# Nanobody mutations at a helix and loop site on a Halorussus Lrp/AsnC protein

A patch that mixes small nonpolar residues, charged side chains and exposed backbone poses a chemical problem: a binder must cover the hydrocarbon without leaving polar groups stripped of water and unpaired. The Lrp/AsnC ligand binding domain-containing protein from Halorussus presented such a patch to a nanobody, formed mainly by helices and an adjoining loop. The structures here were computed, and every change in binding was a prediction rather than a measurement.

Target sequence: MVRAYTAIITGAGASEGVTAALRDVPGVTEAHVVAGDFDVIAEIEAETVRDLQKVVTGGIHALEDVGTTRTYIQMD

Starting nanobody: QLQLVESGGGLVQAGGSMRLSCAASGTIINYVMGWHRQAPGKQRELVAKIDLLSTEIDDSVKGRFTISRDNTKNTVYLQMNSLKVEDTAVYYCAAKRKSSPDYQYWGQGTQVTVSS

Predicted complex (target, then binder):
């Protein structure tokens, strides 16, 4: 089991909609609107790093209004 | 408004093989896709499901049936091998969002008849 956090820049005014849609992406366990340089943070769990890549590049980037993402793999 | 159309059903002899296809009208990448079947006089039952990360096959058909998908064609497949008379049913393709307890989109179904 591998856990990661993906920070997401959304389109203008889209952070709540993207957050709701993220909850339906397989592998996303939490999603929250945040303040700072990014608009949304998603928590991801998968069995492998390859599966994390599927979640980010396939699932998350398939959503409307998702721009730049940055993913941090949990090491502890 | 995801539309689903099944194909590939028909008559097959026991021991034979058949592949069902389910074409979707839009992207299926974030949906849970399922094959269900309903035999005469029985309740509809889930046979197999697939999402972006995983597959599940019902124990009654494990080792004989395989589910797969092609996201570029928005199509899900059910490969059925070593068919038995008890596999005779109408097979339905269905889709749901991960958060939903129930499948929301259903195809019309395709008949599979296994003769001895």
């Amino acid at each position: 089991m591998v856990r990661a956090y993906t920070a997401i820049i959304t389109g203008a005014g889209a952070s709540e909609g993207v957050t709701a849609a993220l909850r339906d992406v397989p592998g996303v366990t939490e999603a929250h609107v945040v303040a700072g340089d990014f608009d949304v943070i998603a928590e991801i769990e998968a069995e492998t790093v390859r599966d994390l890549q599927k979640v980010v590049t396939g699932g998350i980037h398939a959503l409307e209004d998702v721009g730049t993402t940055r993913t941090y793999i949990q090491m502890d | 408004q995801l539309q689903l159309v099944e194909s590939g059903g028909g008559l097959v002899q026991a021991g034979g093989s058949m592949r069902l296809s389910c074409a979707a009208s839009g992207t299926i990448i974030n949906y849970v896709m399922g094959w269900h079947r309903q035999a005469p006089g029985k309740q509809r039952e889930l046979v197999a499901k697939i999402d972006l990360l995983s597959t599940e096959i019902d124990d009654s058909v494990k080792g004989r049936f395989t589910i797969s998908r092609d996201n570029t064609k928005n199509t899900v497949y059910l490969q059925m091998n070593s068919l038995k008379v008890e596999d005779t049913a109408v097979y339905y393709c269905a889709a749901k969002r991960k958060s939903s307890p129930d499948y929301q989109y259903w195809g019309q179904g395709t008949q599979v008849t296994v003769s001895s």

Numbering is sequential along each chain, not by an antibody scheme. In the starting model, CDR1 and CDR2 met the target around Pro26 and the helix bearing Gly58 and Gly59, while CDR3 lay beside target Asp24. Each round was compared with the parent, the best design up to that point.

1. Mutating leucine 53 to histidine in CDR2 put the variant far behind in the prediction. The leucine had rested against target Pro26, Asp51, Lys54 and Val55, whereas the histidine variant could not be placed reliably. A flat, polar ring probably made a poor substitute for an aliphatic chain beside proline and valine.

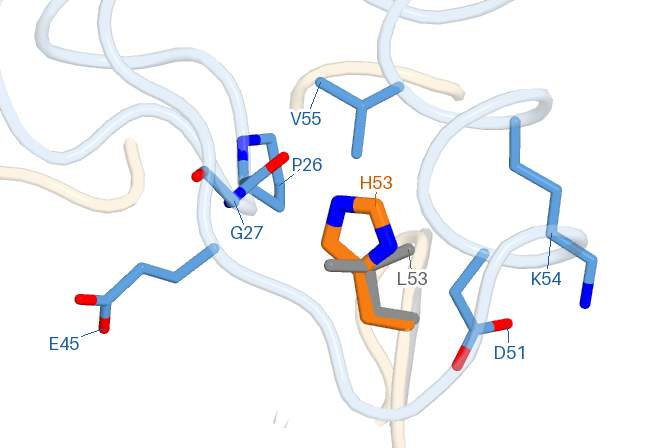
Leucine 53 (gray) to histidine (orange), overlaid on the parent's pose, with target residues including Pro26, Asp51, Lys54 and Val55 in blue. Throughout, dashed lines are the polar contacts of just the one model drawn; the description keeps to bonds found in a majority of the models.

2. Changing the neighbouring leucine 52 to valine was expected to reduce affinity sharply. Leu52 had reached target Pro26 and Lys54, and no dependable arrangement emerged with valine. Both side chains are nonpolar, so the likely fault was valine's shorter reach or its branching next to the backbone.

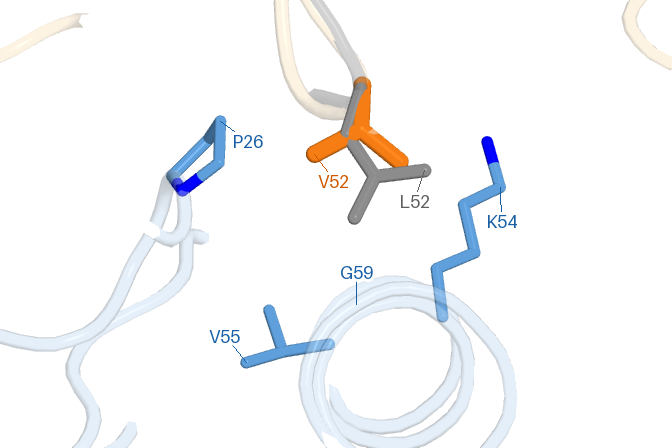
Leucine 52 to valine, overlaid on the parent's pose, with target Pro26, Lys54, Val55 and Gly59.

3. In CDR1, asparagine 30 to isoleucine made the nanobody much less likely to bind, by the model. Asn30 had nestled against target Val25, Pro26 and Gly59 and hydrogen-bonded to the Gly59 backbone. The variant's position was uncertain, but an isoleucine side chain cannot make that bond, which may account for the loss.

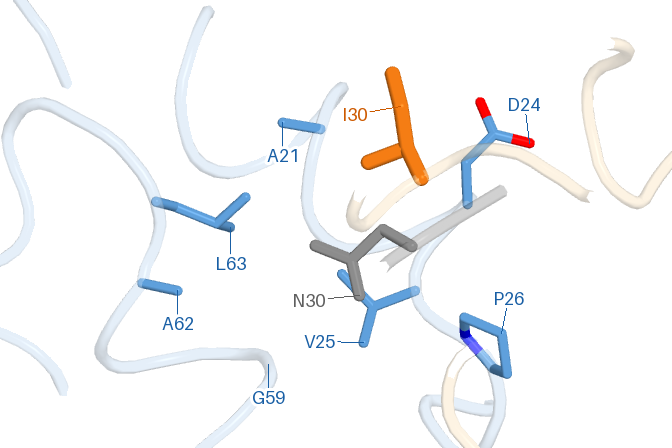
Asparagine 30 to isoleucine near target Val25, Pro26, Gly59 and Leu63.

4. The mutation of binder aspartate 51 to proline, in CDR2, came out far behind in the prediction. The aspartate had touched target Pro26, and the model could not settle on a complex for the variant. Proline restricts the backbone and removes its amide hydrogen, so it may have distorted the loop presenting binder Leu52 and Leu53.

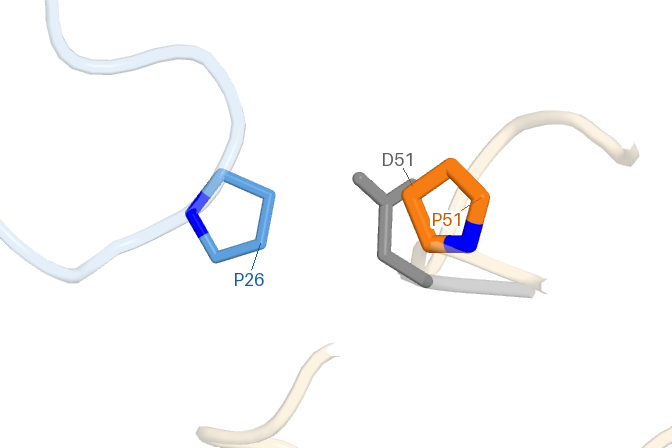
Binder aspartate 51 to proline, overlaid on the parent's pose, beside target Pro26.

5. A large drop in affinity was expected from asparagine 30 to tyrosine. The compact amide had fitted between target Pro26 and Gly59, bonding to the latter's backbone, while tyrosine gave no trustworthy placement. Its hydroxyl can form hydrogen bonds, but the bulky ring presumably held it too far out.

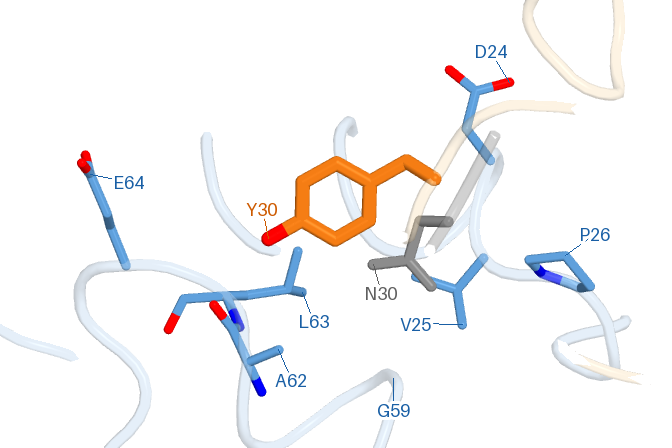
Asparagine 30 to tyrosine near target Pro26, Gly59, Ala62 and Glu64.

6. In CDR3, serine 99 to arginine came out ahead in the prediction, and this variant became the parent. Serine had hydrogen-bonded to target Asp24 through both side chain and backbone. Arginine kept the backbone bond, lay along target Arg23 and Asp24, and formed a salt bridge with Asp24. The wider contact and complementary charge plausibly both helped.

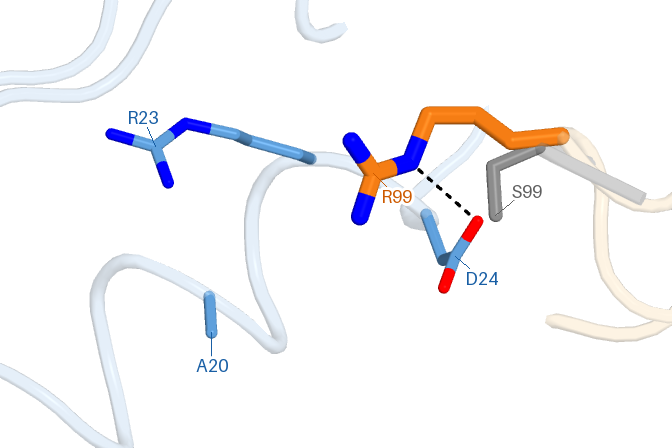
Serine 99 to arginine with target Ala20, Arg23 and Asp24.

7. With arginine 99 to histidine, binding became far less likely, by the model. Arginine's contacts with target Arg23 and Asp24, including the salt bridge, gave way to an ill-defined complex. Histidine is shorter and mostly neutral, so it probably supplied neither the reach nor the charge.

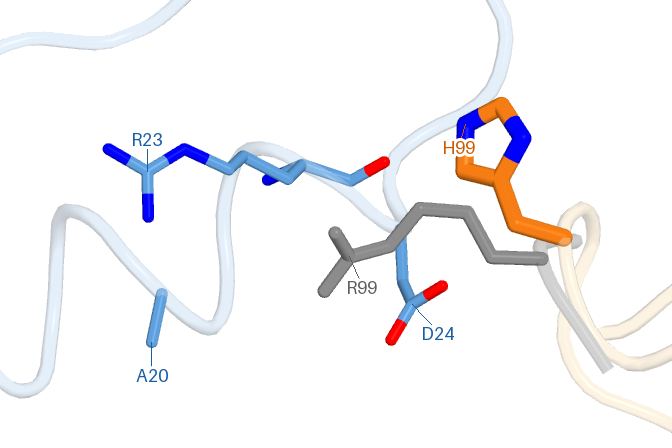
Arginine 99 to histidine, overlaid on the parent's pose, with target Ala20, Arg23 and Asp24.

8. Asparagine 30 to histidine fell far behind the parent in the prediction. Histidine can sometimes replace asparagine as a hydrogen-bond donor, but this variant had no convincing position on the target. The ring may have been too large or wrongly angled to reproduce the bond to the target's Gly59 backbone.

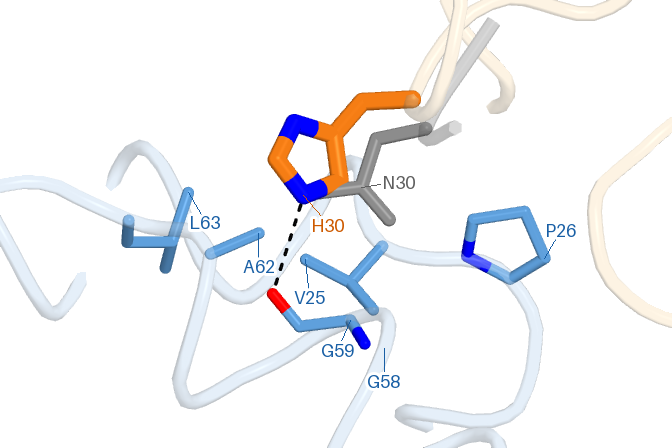
Asparagine 30 to histidine near target Val25, Pro26, Gly58 and Gly59.

9. Trimming isoleucine 29 to alanine in CDR1 was expected to reduce affinity. Isoleucine had covered target Gly58, whereas alanine only grazed Gly58 and Ala62. Glycine leaves an open spot on a helix surface, and a lone methyl group seemed too small to fill it.

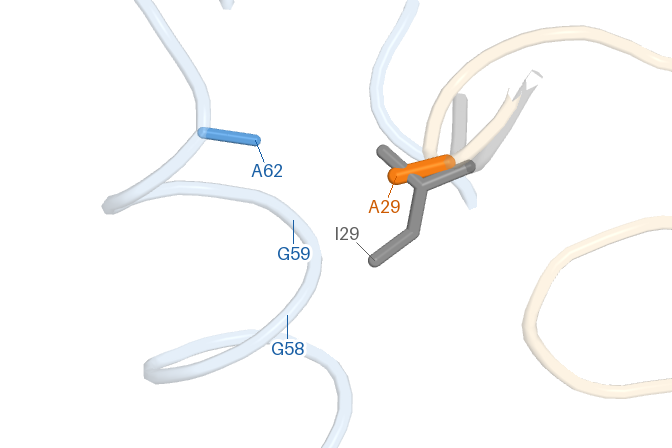
Isoleucine 29 to alanine opposite target Gly58, Gly59 and Ala62.

10. Leucine 53 to isoleucine was expected to enhance affinity, and it was carried forward alongside Arg99. In this parent the leucine contacted target Pro26, Asp51 and Val55, and isoleucine met the same residues. The contacts therefore did not explain the gain, although moving the branch may have given a closer fit.

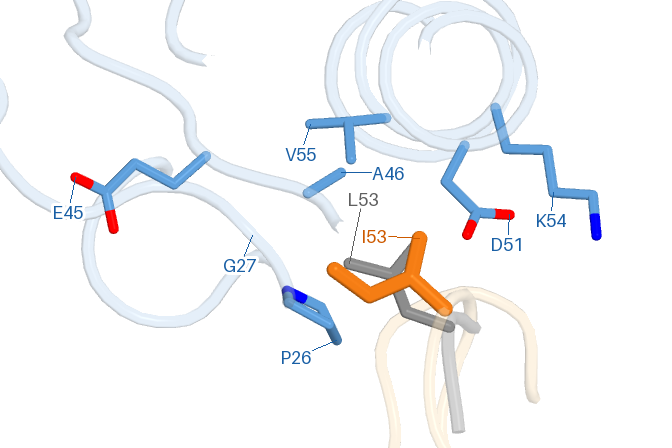
Leucine 53 to isoleucine among target Pro26, Asp51, Lys54 and Val55.

11. The prediction put arginine 99 to lysine behind the parent. Both residues lay against target Arg23 and Asp24 and bonded to Asp24 through their own backbone. Arginine's earlier salt bridge was absent from this model of the parent, so that interaction was uncertain. The contacts did not separate the two, but positive charge alone appeared insufficient.

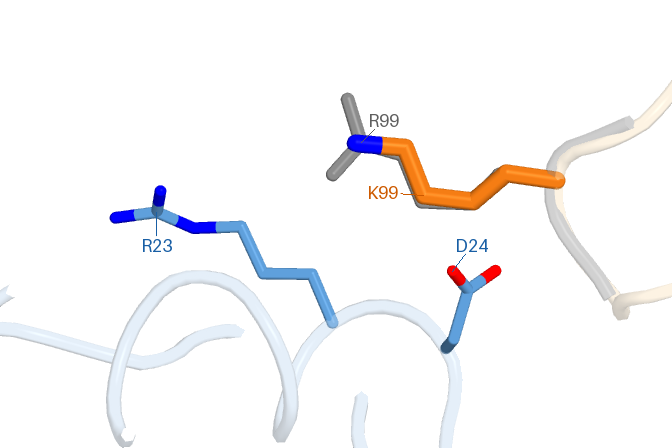
Arginine 99 to lysine beside target Arg23 and Asp24.

12. Lengthening asparagine 30 to glutamine left the nanobody much less likely to bind, by the model. The amide gave up target Val25, Pro26 and Gly59, bonding instead to the Ala21 backbone and touching Asp24. Binder Ile29 lost target Gly58, binder Leu52 moved from target Lys54 to Gly58, and binder Arg99 lost its backbone bond to target Asp24. Binder Arg97 gained a salt bridge to that aspartate, apparently too little to compensate. One extra methylene seemed to have shifted the whole interface.

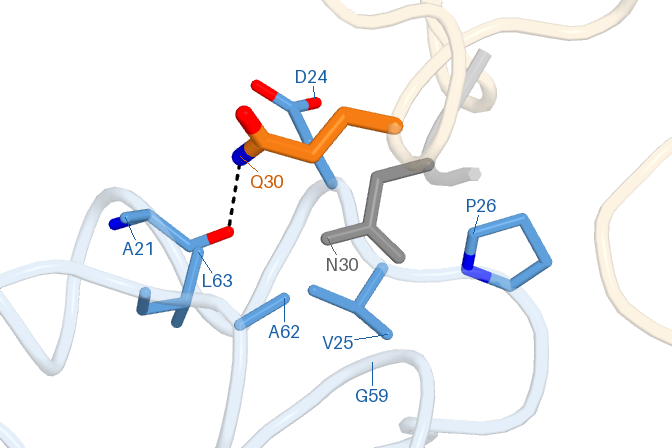
Asparagine 30 to glutamine with target Ala21, Asp24, Pro26 and Gly59.

13. Arginine 99 to methionine came out far behind in the prediction. Arginine had run along target Arg23 and Asp24, but the methionine variant could not be positioned with any assurance. Methionine offers length without charge or hydrogen-bond donors, which probably suited this acidic spot poorly.

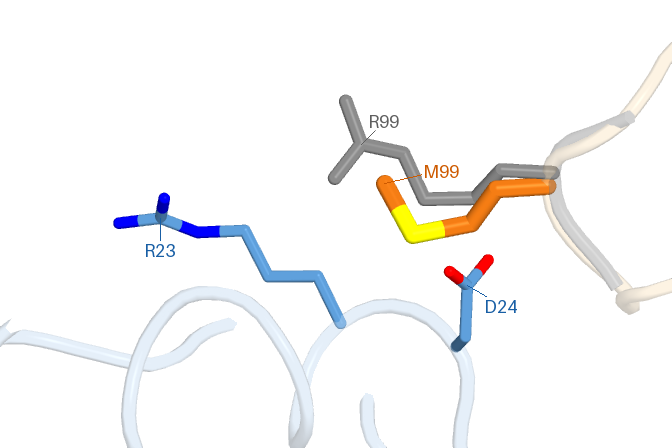
Arginine 99 to methionine, overlaid on the parent's pose, with target Arg23 and Asp24.

14. Shortening asparagine 30 to serine was expected to reduce affinity greatly. Serine merely brushed target Asp24, Val25 and Pro26, and the bond to Gly59 disappeared. Binder Ile29 and Leu52 also lost target Gly58 and Lys54 respectively, and binder Arg99 lost its backbone bond to target Asp24. Glutamine had brought the same losses, suggesting that Asn30 helped align all three loops on the target.

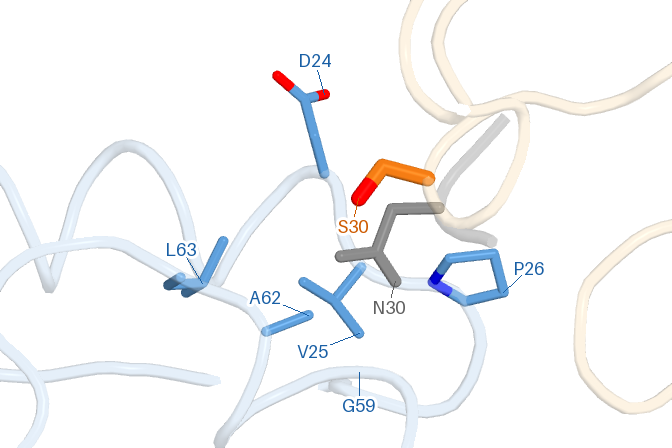
Asparagine 30 to serine near target Asp24, Val25, Pro26 and Gly59.

15. In CDR3, arginine 97 to leucine made binding more likely, by the model, and the mutation was kept. Both side chains rested against target Asp24, so the contacts offered no clear reason. The parent's Arg97 had made no salt bridge there, and leucine may have provided similar contact at a lower cost in shed water and lost flexibility.

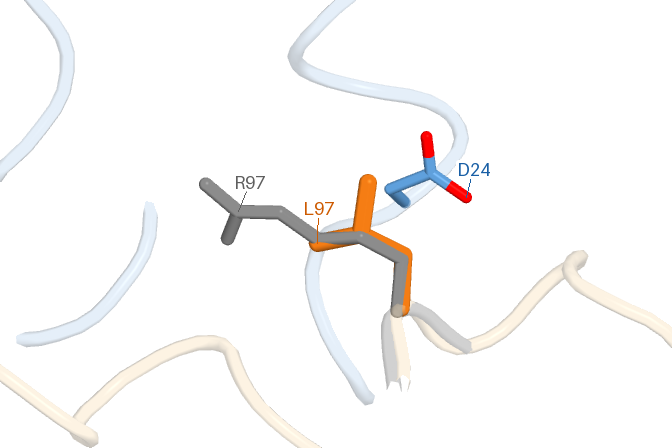
Arginine 97 to leucine beside target Asp24.

16. Arginine 99 to lysine, now in the parent carrying Leu97, landed far behind in the prediction. Lysine again preserved the contacts with target Arg23 and Asp24 and the backbone bond to Asp24, leaving the larger penalty unexplained. Its loss in both backgrounds suggested a preference for arginine's broad guanidinium group.

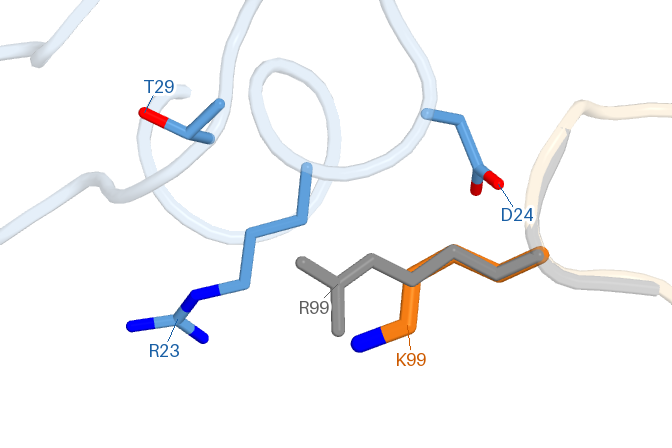
Arginine 99 to lysine with target Arg23, Asp24 and Thr29.

The best design overall combined serine 99 to arginine, leucine 53 to isoleucine and arginine 97 to leucine. It came out far ahead of the starting nanobody in the prediction, with a confidently modelled interface.

Final nanobody: QLQLVESGGGLVQAGGSMRLSCAASGTIINYVMGWHRQAPGKQRELVAKIDLISTEIDDSVKGRFTISRDNTKNTVYLQMNSLKVEDTAVYYCAAKLKRSPDYQYWGQGTQVTVSS

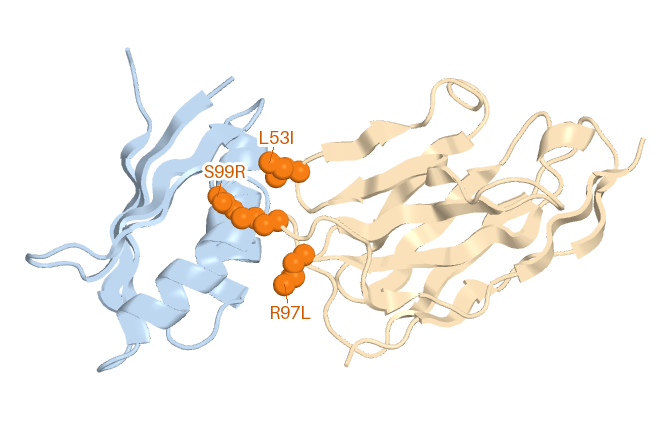
The final complex, with the target in pale blue, the nanobody in pale orange and the side chains that differ from the start as orange spheres.

For this target, the predictions favored a binder that paired with exposed backbone and covered the nearby nonpolar surface. Binder Asn30 bonded to the backbone of target Gly59, and all five replacements fared much worse. Binder Lys98 bonded to the backbone of target Arg23, Val25 and Val28, though its importance was never tested by mutation. Large aliphatic side chains did the covering, with binder Ile29 over target Gly58 and binder Leu52 and Ile53 around target Pro26, where binder Asp51 also made contact. Beside target Asp24, the preference depended on position: arginine at binder position 99, but leucine over arginine at 97.

The predictions argued against changing the size or chemistry of binder Asn30, shortening the side chains at 29 or 52, and placing proline at 51 or histidine at 53. At 99 they favored arginine over every alternative tried, even lysine with the same charge.